A Nanobody Against a DUF2141 Domain, Side Chain by Side Chain

How does a small protein grip a surface that is partly greasy and partly polar? Our site, on a DUF2141 domain-containing protein from Alphaproteobacteria, had strands bearing aromatic side chains beside loops that mixed glycines with charged, polar and hydrophobic residues. A binder had to cover nonpolar surface without leaving buried polar groups unpartnered.

The target sequence: MPCFKTAASAALVGLSPLAAQAAPLTFTLDGVEARGGKLYIGVQTEAQFMKDGGIAGEIVDAPAAGSQTFTFDVPEGRYSVSAWHDDNGNGVFDRAESGRPIDGWAMINGANLRGEPTFADVSVDVPAGGVSVSETLIYPIK

The starting nanobody: QVQLQESGGGLVQAGGSLRLSCAASGSTSGIISMGWYRQAPGKQREFVAISTDDKTRYAGSVKGRFTISRDNAKNTVYLQMNSLEPEDTAVYYCNVNGFFSQYWGQGTQVTVSA

This is the structural model for those sequences.
Amino acid sequence: MPCFKTAASAALVGLSPLAAQAAPLTFTLDGVEARGGKLYIGVQTEAQFMKDGGIAGEIVDAPAAGSQTFTFDVPEGRYSVSAWHDDNGNGVFDRAESGRPIDGWAMINGANLRGEPTFADVSVDVPAGGVSVSETLIYPIK
Amino acid sequence: QVQLQESGGGLVQAGGSLRLSCAASGSTSGIISMGWYRQAPGKQREFVAISTDDKTRYAGSVKGRFTISRDNAKNTVYLQMNSLEPEDTAVYYCNVNGFFSQYWGQGTQVTVSA
């Protein structure tokens, strides 16, 4: 509820933001550890990239270990997919003084990033038939 | 972008109360947490309190005296500060966090006289 809105019941009154064709974006996140806290999944357009909000997302309380799979219905287009495991539950993406992430994180195609991500680096094309992508959650050494 | 407007600071005698407010505007749909940090002269900024959609957390030094609350319809976070002590004197900063973005207010001075 807090981060994303779903307009499921409003489609019949012409308020739907998704009048264009929707396609399934399926994201599998591997390597989740049972650390408590919350797991946030976010899907962003280029205009939204690294800003507030997204076109779709999910929040999982106290995620189970292993793999988690999420499916989002989005218009055909290009999107980044990111994950954040806020294991202490403070609602803040924790970083060391150096700026290095402390919380668990993932971005699609982000395993070999050496600097700030660009949308081109970490986005995927979602065609009419949909797409399935996966990434492994990274837990930095604290 | 998120813009933050803080208010409610000032001068108060020890034992008194103040209520801080921070209203977020702009692209607010992605806000995950809203909270408060403070910085006394010559010290590092320190955590005070934070609110998510289902939990609140407090620094040990303020627990029981300070209460954080949110009005999600107005995207506004409040800090009710009771039983203020001179050691609470600091600039108080609103802090708002999204998935990968973080915003800070300009700060509001709270001064607690003995």

Every structure here, like every gain or loss, was an estimate from computation rather than a measurement. Nanobody residues are numbered sequentially, not by an antibody scheme. Each step mutated the template, meaning the best design so far, and was judged against it. Mutated residues always belong to the nanobody.

The first step put histidine in place of Ile50 and asparagine in place of Thr52, both in CDR2. The starting design could not be placed reliably on the target, so neither old residue had known partners. The calculation disfavored the pair. The variant's placement was just as uncertain, leaving no contacts to explain why.

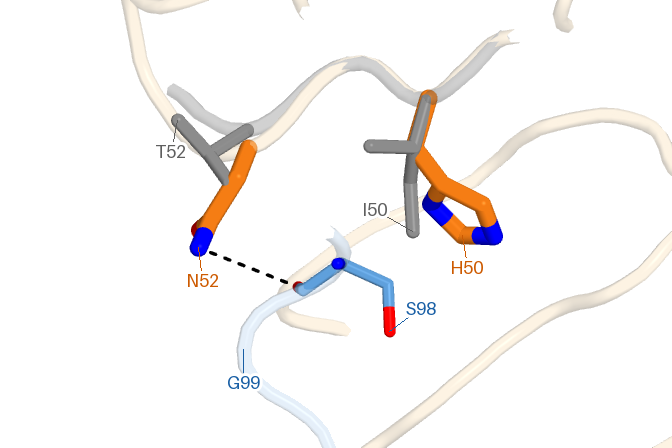
His50 and Asn52 near target Ser98 and Gly99, with the old binder laid onto the new pose, old side chains gray, new ones orange and target residues blue. Only one of the repeated predictions is pictured each time, with dashes for its possible hydrogen bonds; the discussion ignores those that don't recur across predictions.

Next came tryptophan in place of Phe99, a CDR3 residue likewise without assignable contacts. This was predicted to diminish binding. Again no trustworthy pose emerged, so blaming the larger ring would be a guess.

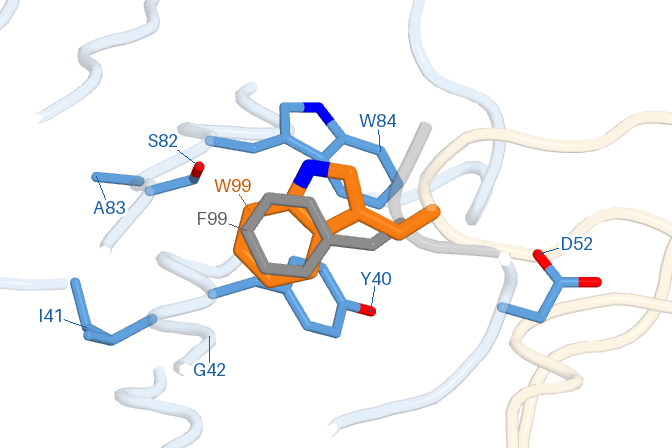
Tryptophan in place of Phe99, with target Tyr40, Asp52 and Trp84.

Step three put asparagine in place of Arg57 in CDR2, whose partners were also unknown. The calculation favored it, and it became the template. A credible pose now appeared, with Asn57 just grazing target Gly89 and Asn90. Such light contact hardly explained the gain; perhaps removing a long, charged side chain let the nanobody settle beside that loop.

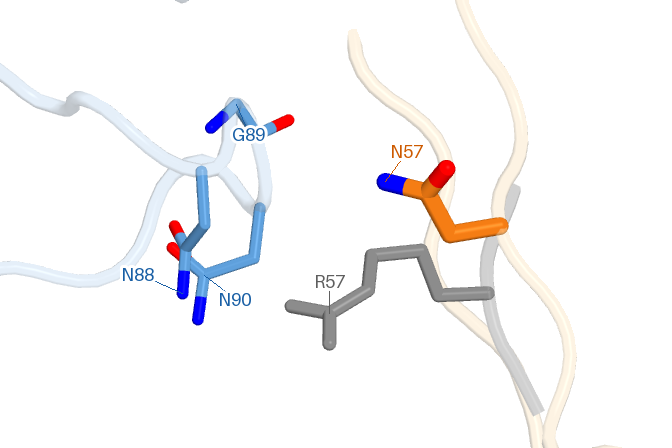
Asparagine in place of Arg57, with target Asn88, Gly89 and Asn90.

In CDR1, step four combined asparagine in place of Gly30 with glutamate in place of Ser33. Gly30 had brushed target Asp52 and Gly53, while Ser33 lay against target Gly91 and hydrogen-bonded to its backbone. Predicted binding fell sharply. The pose became unreliable. Both mutations added bulk near the target, and either could have been responsible.

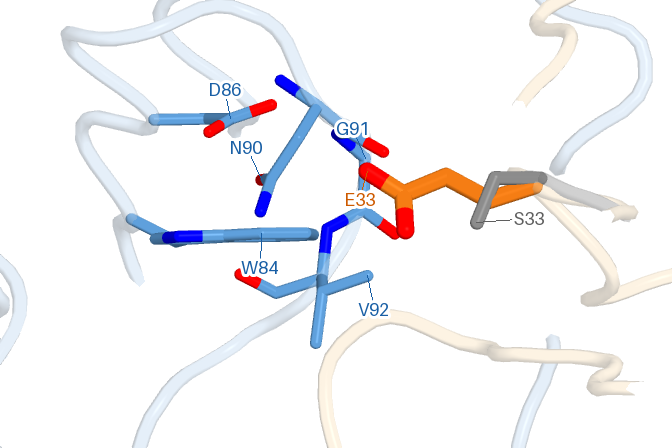
Glutamate in place of Ser33, laid onto the earlier pose, with target Asn90, Gly91 and Val92.

Step five used glycine in place of Ile32 in CDR1 and glutamine in place of Lys55 in CDR2. The isoleucine had nestled against target Tyr40, Trp84 and Gly91; the lysine only skimmed target Asn88 and Gly89. The calculation strongly disfavored this variant. Its position on the target was no longer clear. Stripping a hydrophobic side chain from two aromatic rings seemed the likelier cause, though neither mutation was tested alone.

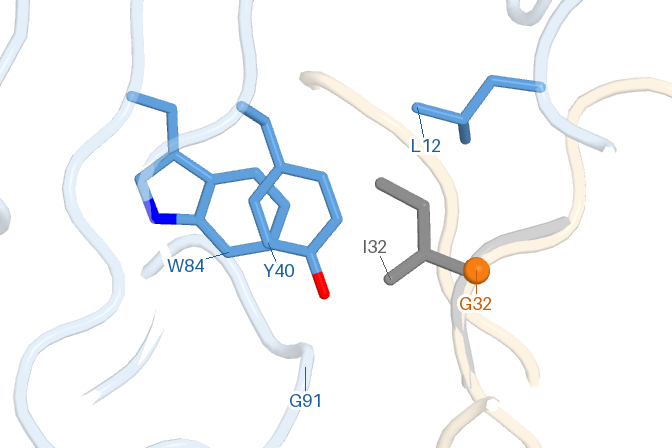
Glycine in place of Ile32, laid onto the earlier pose, with target Tyr40, Trp84 and Gly91.

Step six put methionine in place of Phe100 in CDR3. The ring had rested on target Gln44 and Met50, and the residue's backbone hydrogen-bonded to target Asp52. The mutation was predicted to diminish binding. No dependable pose remained, suggesting that in this template a flexible chain could not stand in for the flat ring.

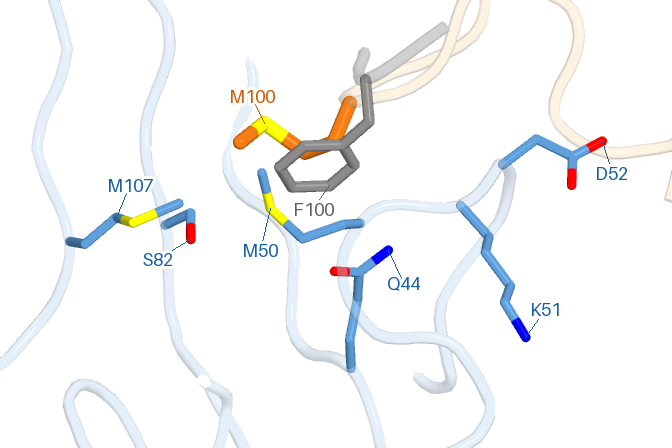
Methionine in place of Phe100, with target Gln44, Met50 and Asp52.

One residue along, we had asparagine in place of Ser101. The serine had hydrogen-bonded to target Asp52 through both its side chain and its backbone. This mutation was predicted to boost binding and joined Asn57 in the template. Asparagine kept both bonds, pressed against Asp52 and added a hydrogen bond to the backbone of target Met50. Its longer reach probably let it engage more of the loop.

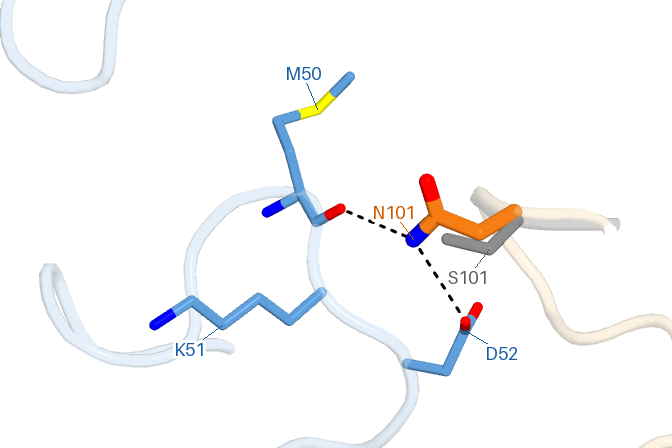
Asparagine in place of Ser101, with target Met50, Lys51 and Asp52.

Step eight placed methionine in place of Phe100 on this new template, where the ring lay against target Met50 and Met107 and the backbone still bonded to Asp52. The calculation disfavored it heavily. The model lost its defined pose, presumably because this arrangement of CDR3 relied on the ring meeting those two methionines.

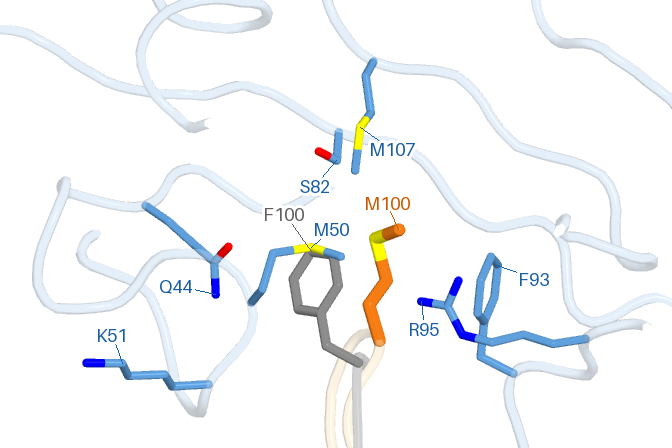
Methionine in place of Phe100, with target Met50, Phe93 and Met107.

Then came asparagine in place of Tyr103, a CDR3 residue that hydrogen-bonded to target Asp52. The result was a large predicted loss of binding. Asn103 made only glancing contact with the aspartate. An amide can form hydrogen bonds too, but this one was apparently too short to reach.

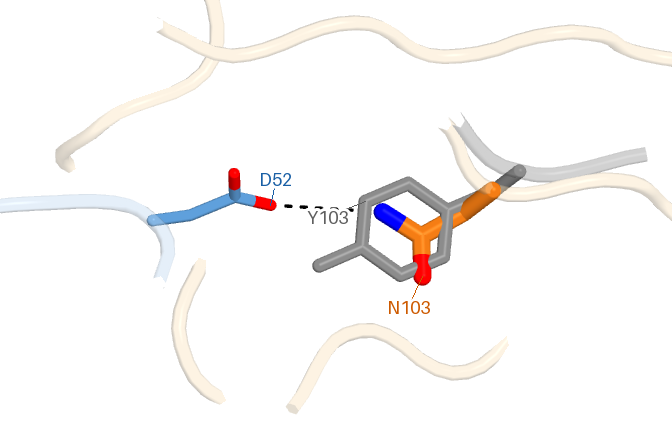
Asparagine in place of Tyr103, with target Asp52.

Step ten introduced lysine in place of Ser33, the residue tucked against target Gly91 and bonded to its backbone. The calculation came down strongly against it. The nanobody could no longer be positioned with confidence. Since the earlier glutamate variant had also fared badly, limited room or the missing hydroxyl seemed a better explanation than the sign of the charge.

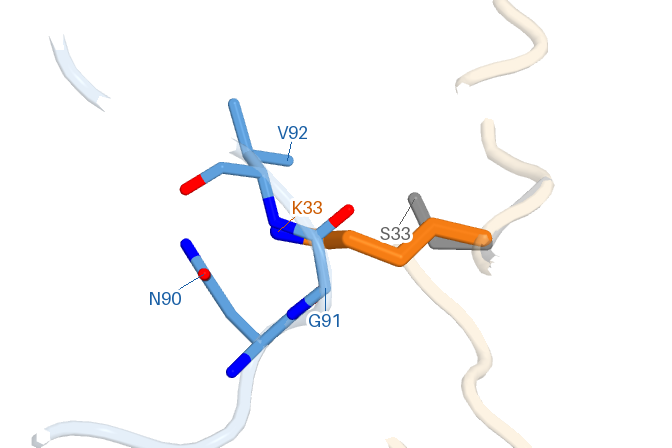
Lysine in place of Ser33, laid onto the earlier pose, with target Asn90, Gly91 and Val92.

Step eleven put tyrosine in place of Phe99. In this template the ring sat on target Tyr40, Ser82, Ala83 and Trp84, with a backbone hydrogen bond to Asp52. That one added hydroxyl was predicted to diminish binding greatly. No convincing pose survived. The ring probably filled a snug spot on the strands, with no room or partner for a polar tip.

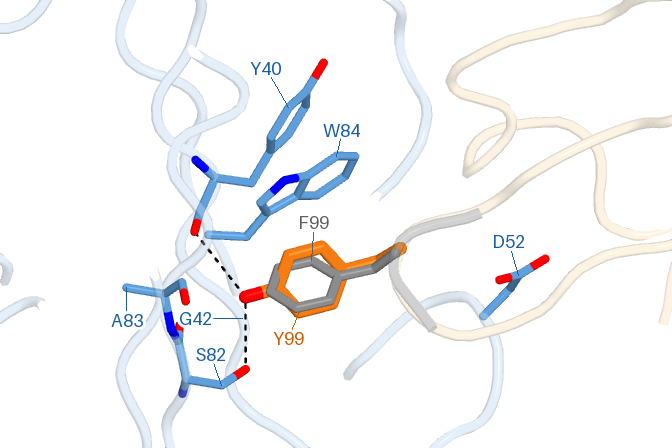
Tyrosine in place of Phe99, with target Tyr40, Ser82, Ala83 and Trp84.

Next was leucine in place of Phe100, whose ring contacted target Met50 and Met107. Leucine was strongly disfavored by the calculation. The binding mode became uncertain, so hydrophobic character alone did not seem sufficient in this template.

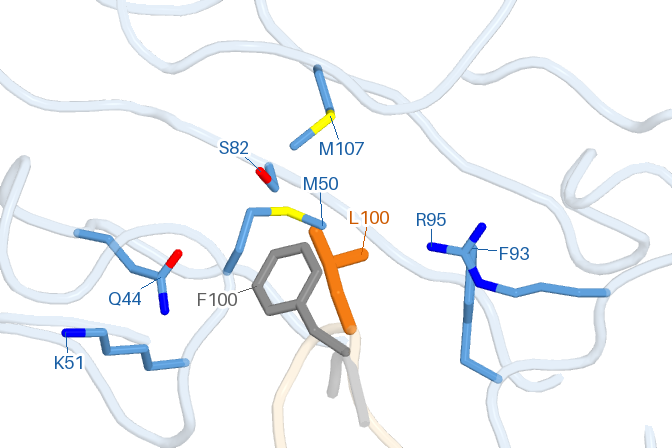
Leucine in place of Phe100, with target Met50 and Met107.

Step thirteen used proline in place of Phe100, which offered both that ring and a backbone hydrogen bond to target Asp52. Predicted binding dropped steeply. The pose was again unresolved. Proline lacks the ring's reach and a backbone NH, and it restricts the loop, any of which might have mattered.

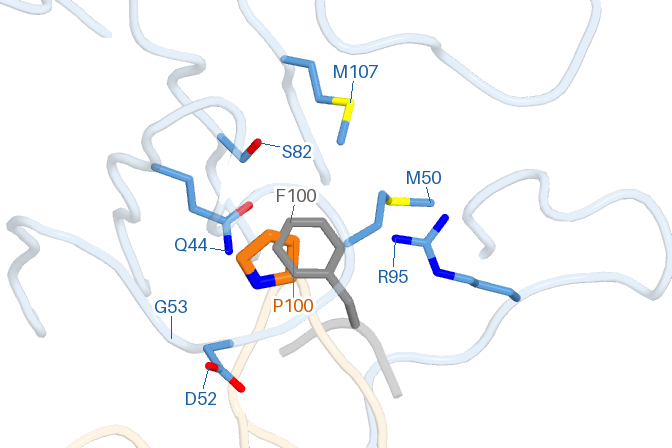
Proline in place of Phe100, with target Met50, Asp52 and Met107.

Step fourteen put valine in place of Phe99, the ring lying on target Tyr40, Ser82, Ala83 and Trp84. The calculation disfavored this by a wide margin. There was no reliable placement. Valine was probably too small to fill the spot, and alongside tryptophan and tyrosine it suggested a close match to phenylalanine's shape.

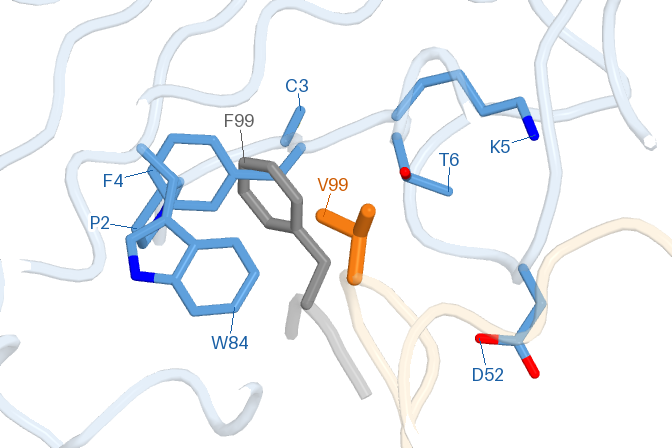
Valine in place of Phe99, with target Phe4, Asp52 and Trp84.

Step fifteen paired tyrosine in place of Ser33 with leucine in place of Ile50. The serine bonded to the backbone of target Gly91, and the isoleucine lightly touched target Asn90 and Val92. Together they were predicted to diminish binding severely. The model gave no clear pose. Crowding at position 33 would fit the glutamate and lysine results, but leucine's share could not be separated.

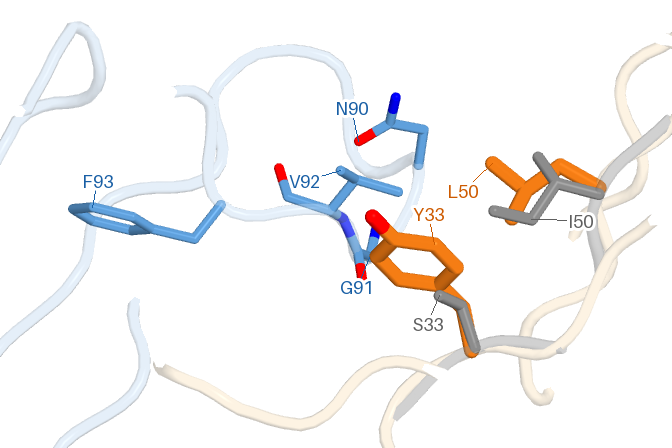
Tyr33 and Leu50, laid onto the earlier pose, with target Asn90, Gly91, Val92 and Phe93.

Step sixteen combined valine in place of Gly98 with methionine in place of Phe100, both in CDR3. The glycine had only grazed target Asp52 and Trp84, while the ring lay on target Met50 and Met107. The calculation favored the pair, and both entered the template. Val98 rested against Asp52, and Met100 took up different partners, target Trp84 and Phe93. Phe99 gained contact with target Ile41 and Gly42 but gave up Ala83 and its backbone bond to Asp52. Asn101 traded its bond to the Met50 backbone for packing on that residue.

Methionine alone had been disfavored twice, so valine probably reshaped the loop and offered it a new seat among aromatic rings. Valine was never tried alone, however, so we could not tell whether methionine helped or was merely tolerated.

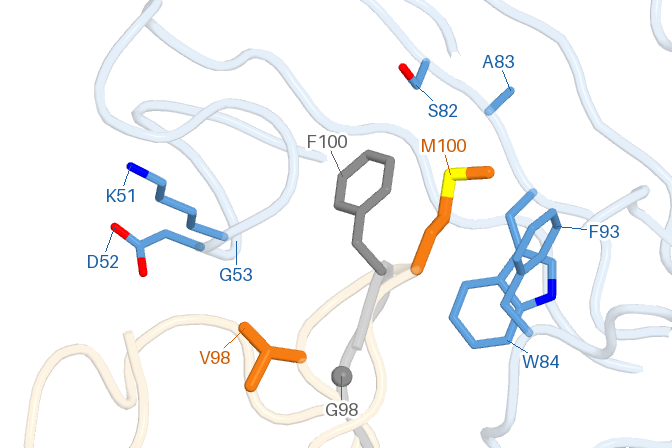
Val98 and Met100, with target Asp52, Trp84 and Phe93.

That design, carrying Asn57, Val98, Met100 and Asn101, was the best overall. The calculation favored it greatly over the start, though its modelled interface was only moderately certain.

Its sequence: QVQLQESGGGLVQAGGSLRLSCAASGSTSGIISMGWYRQAPGKQREFVAISTDDKTNYAGSVKGRFTISRDNAKNTVYLQMNSLEPEDTAVYYCNVNVFMNQYWGQGTQVTVSA

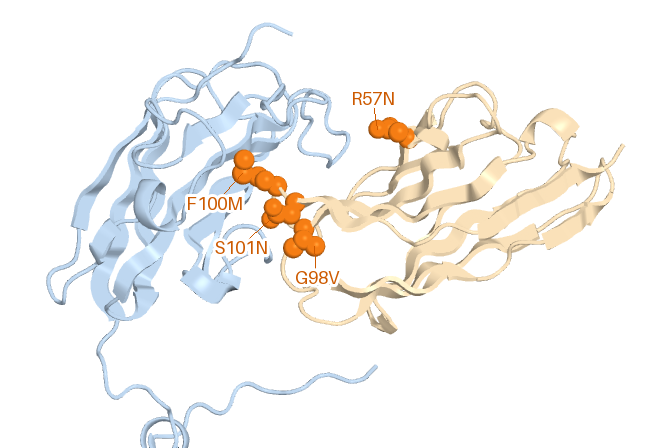
The final complex, with the target pale blue, the nanobody pale orange and side chains that differ from the start as orange spheres.

So what did this target want? The predictions favored hydrophobic cover for its strands: nanobody Phe99 across target Tyr40, Ile41, Gly42, Gln44 and Ser82, and Ile32 against Tyr40 and Trp84. At position 100 they favored phenylalanine when Gly98 was present, and accepted methionine only alongside Val98.

Around that core, they favored a small serine at 33 for the backbone of target Gly91, asparagine over arginine at 57, asparagine at 101 beside target Met50, and a long hydrogen-bonding tyrosine at 103, which ended up reaching the backbone of target Lys51. Nanobody Asp54 formed a salt bridge with target Lys38 but also lay near the like-charged Asp61, a balance left untested.

The predictions argued against bulk at 33, shortening at 103, any of the tested substitutes for Phe99, and replacing Phe100 on its own. Neighboring CDR3 residues were best judged together, since a mutation disfavored alone could belong to a favored pair.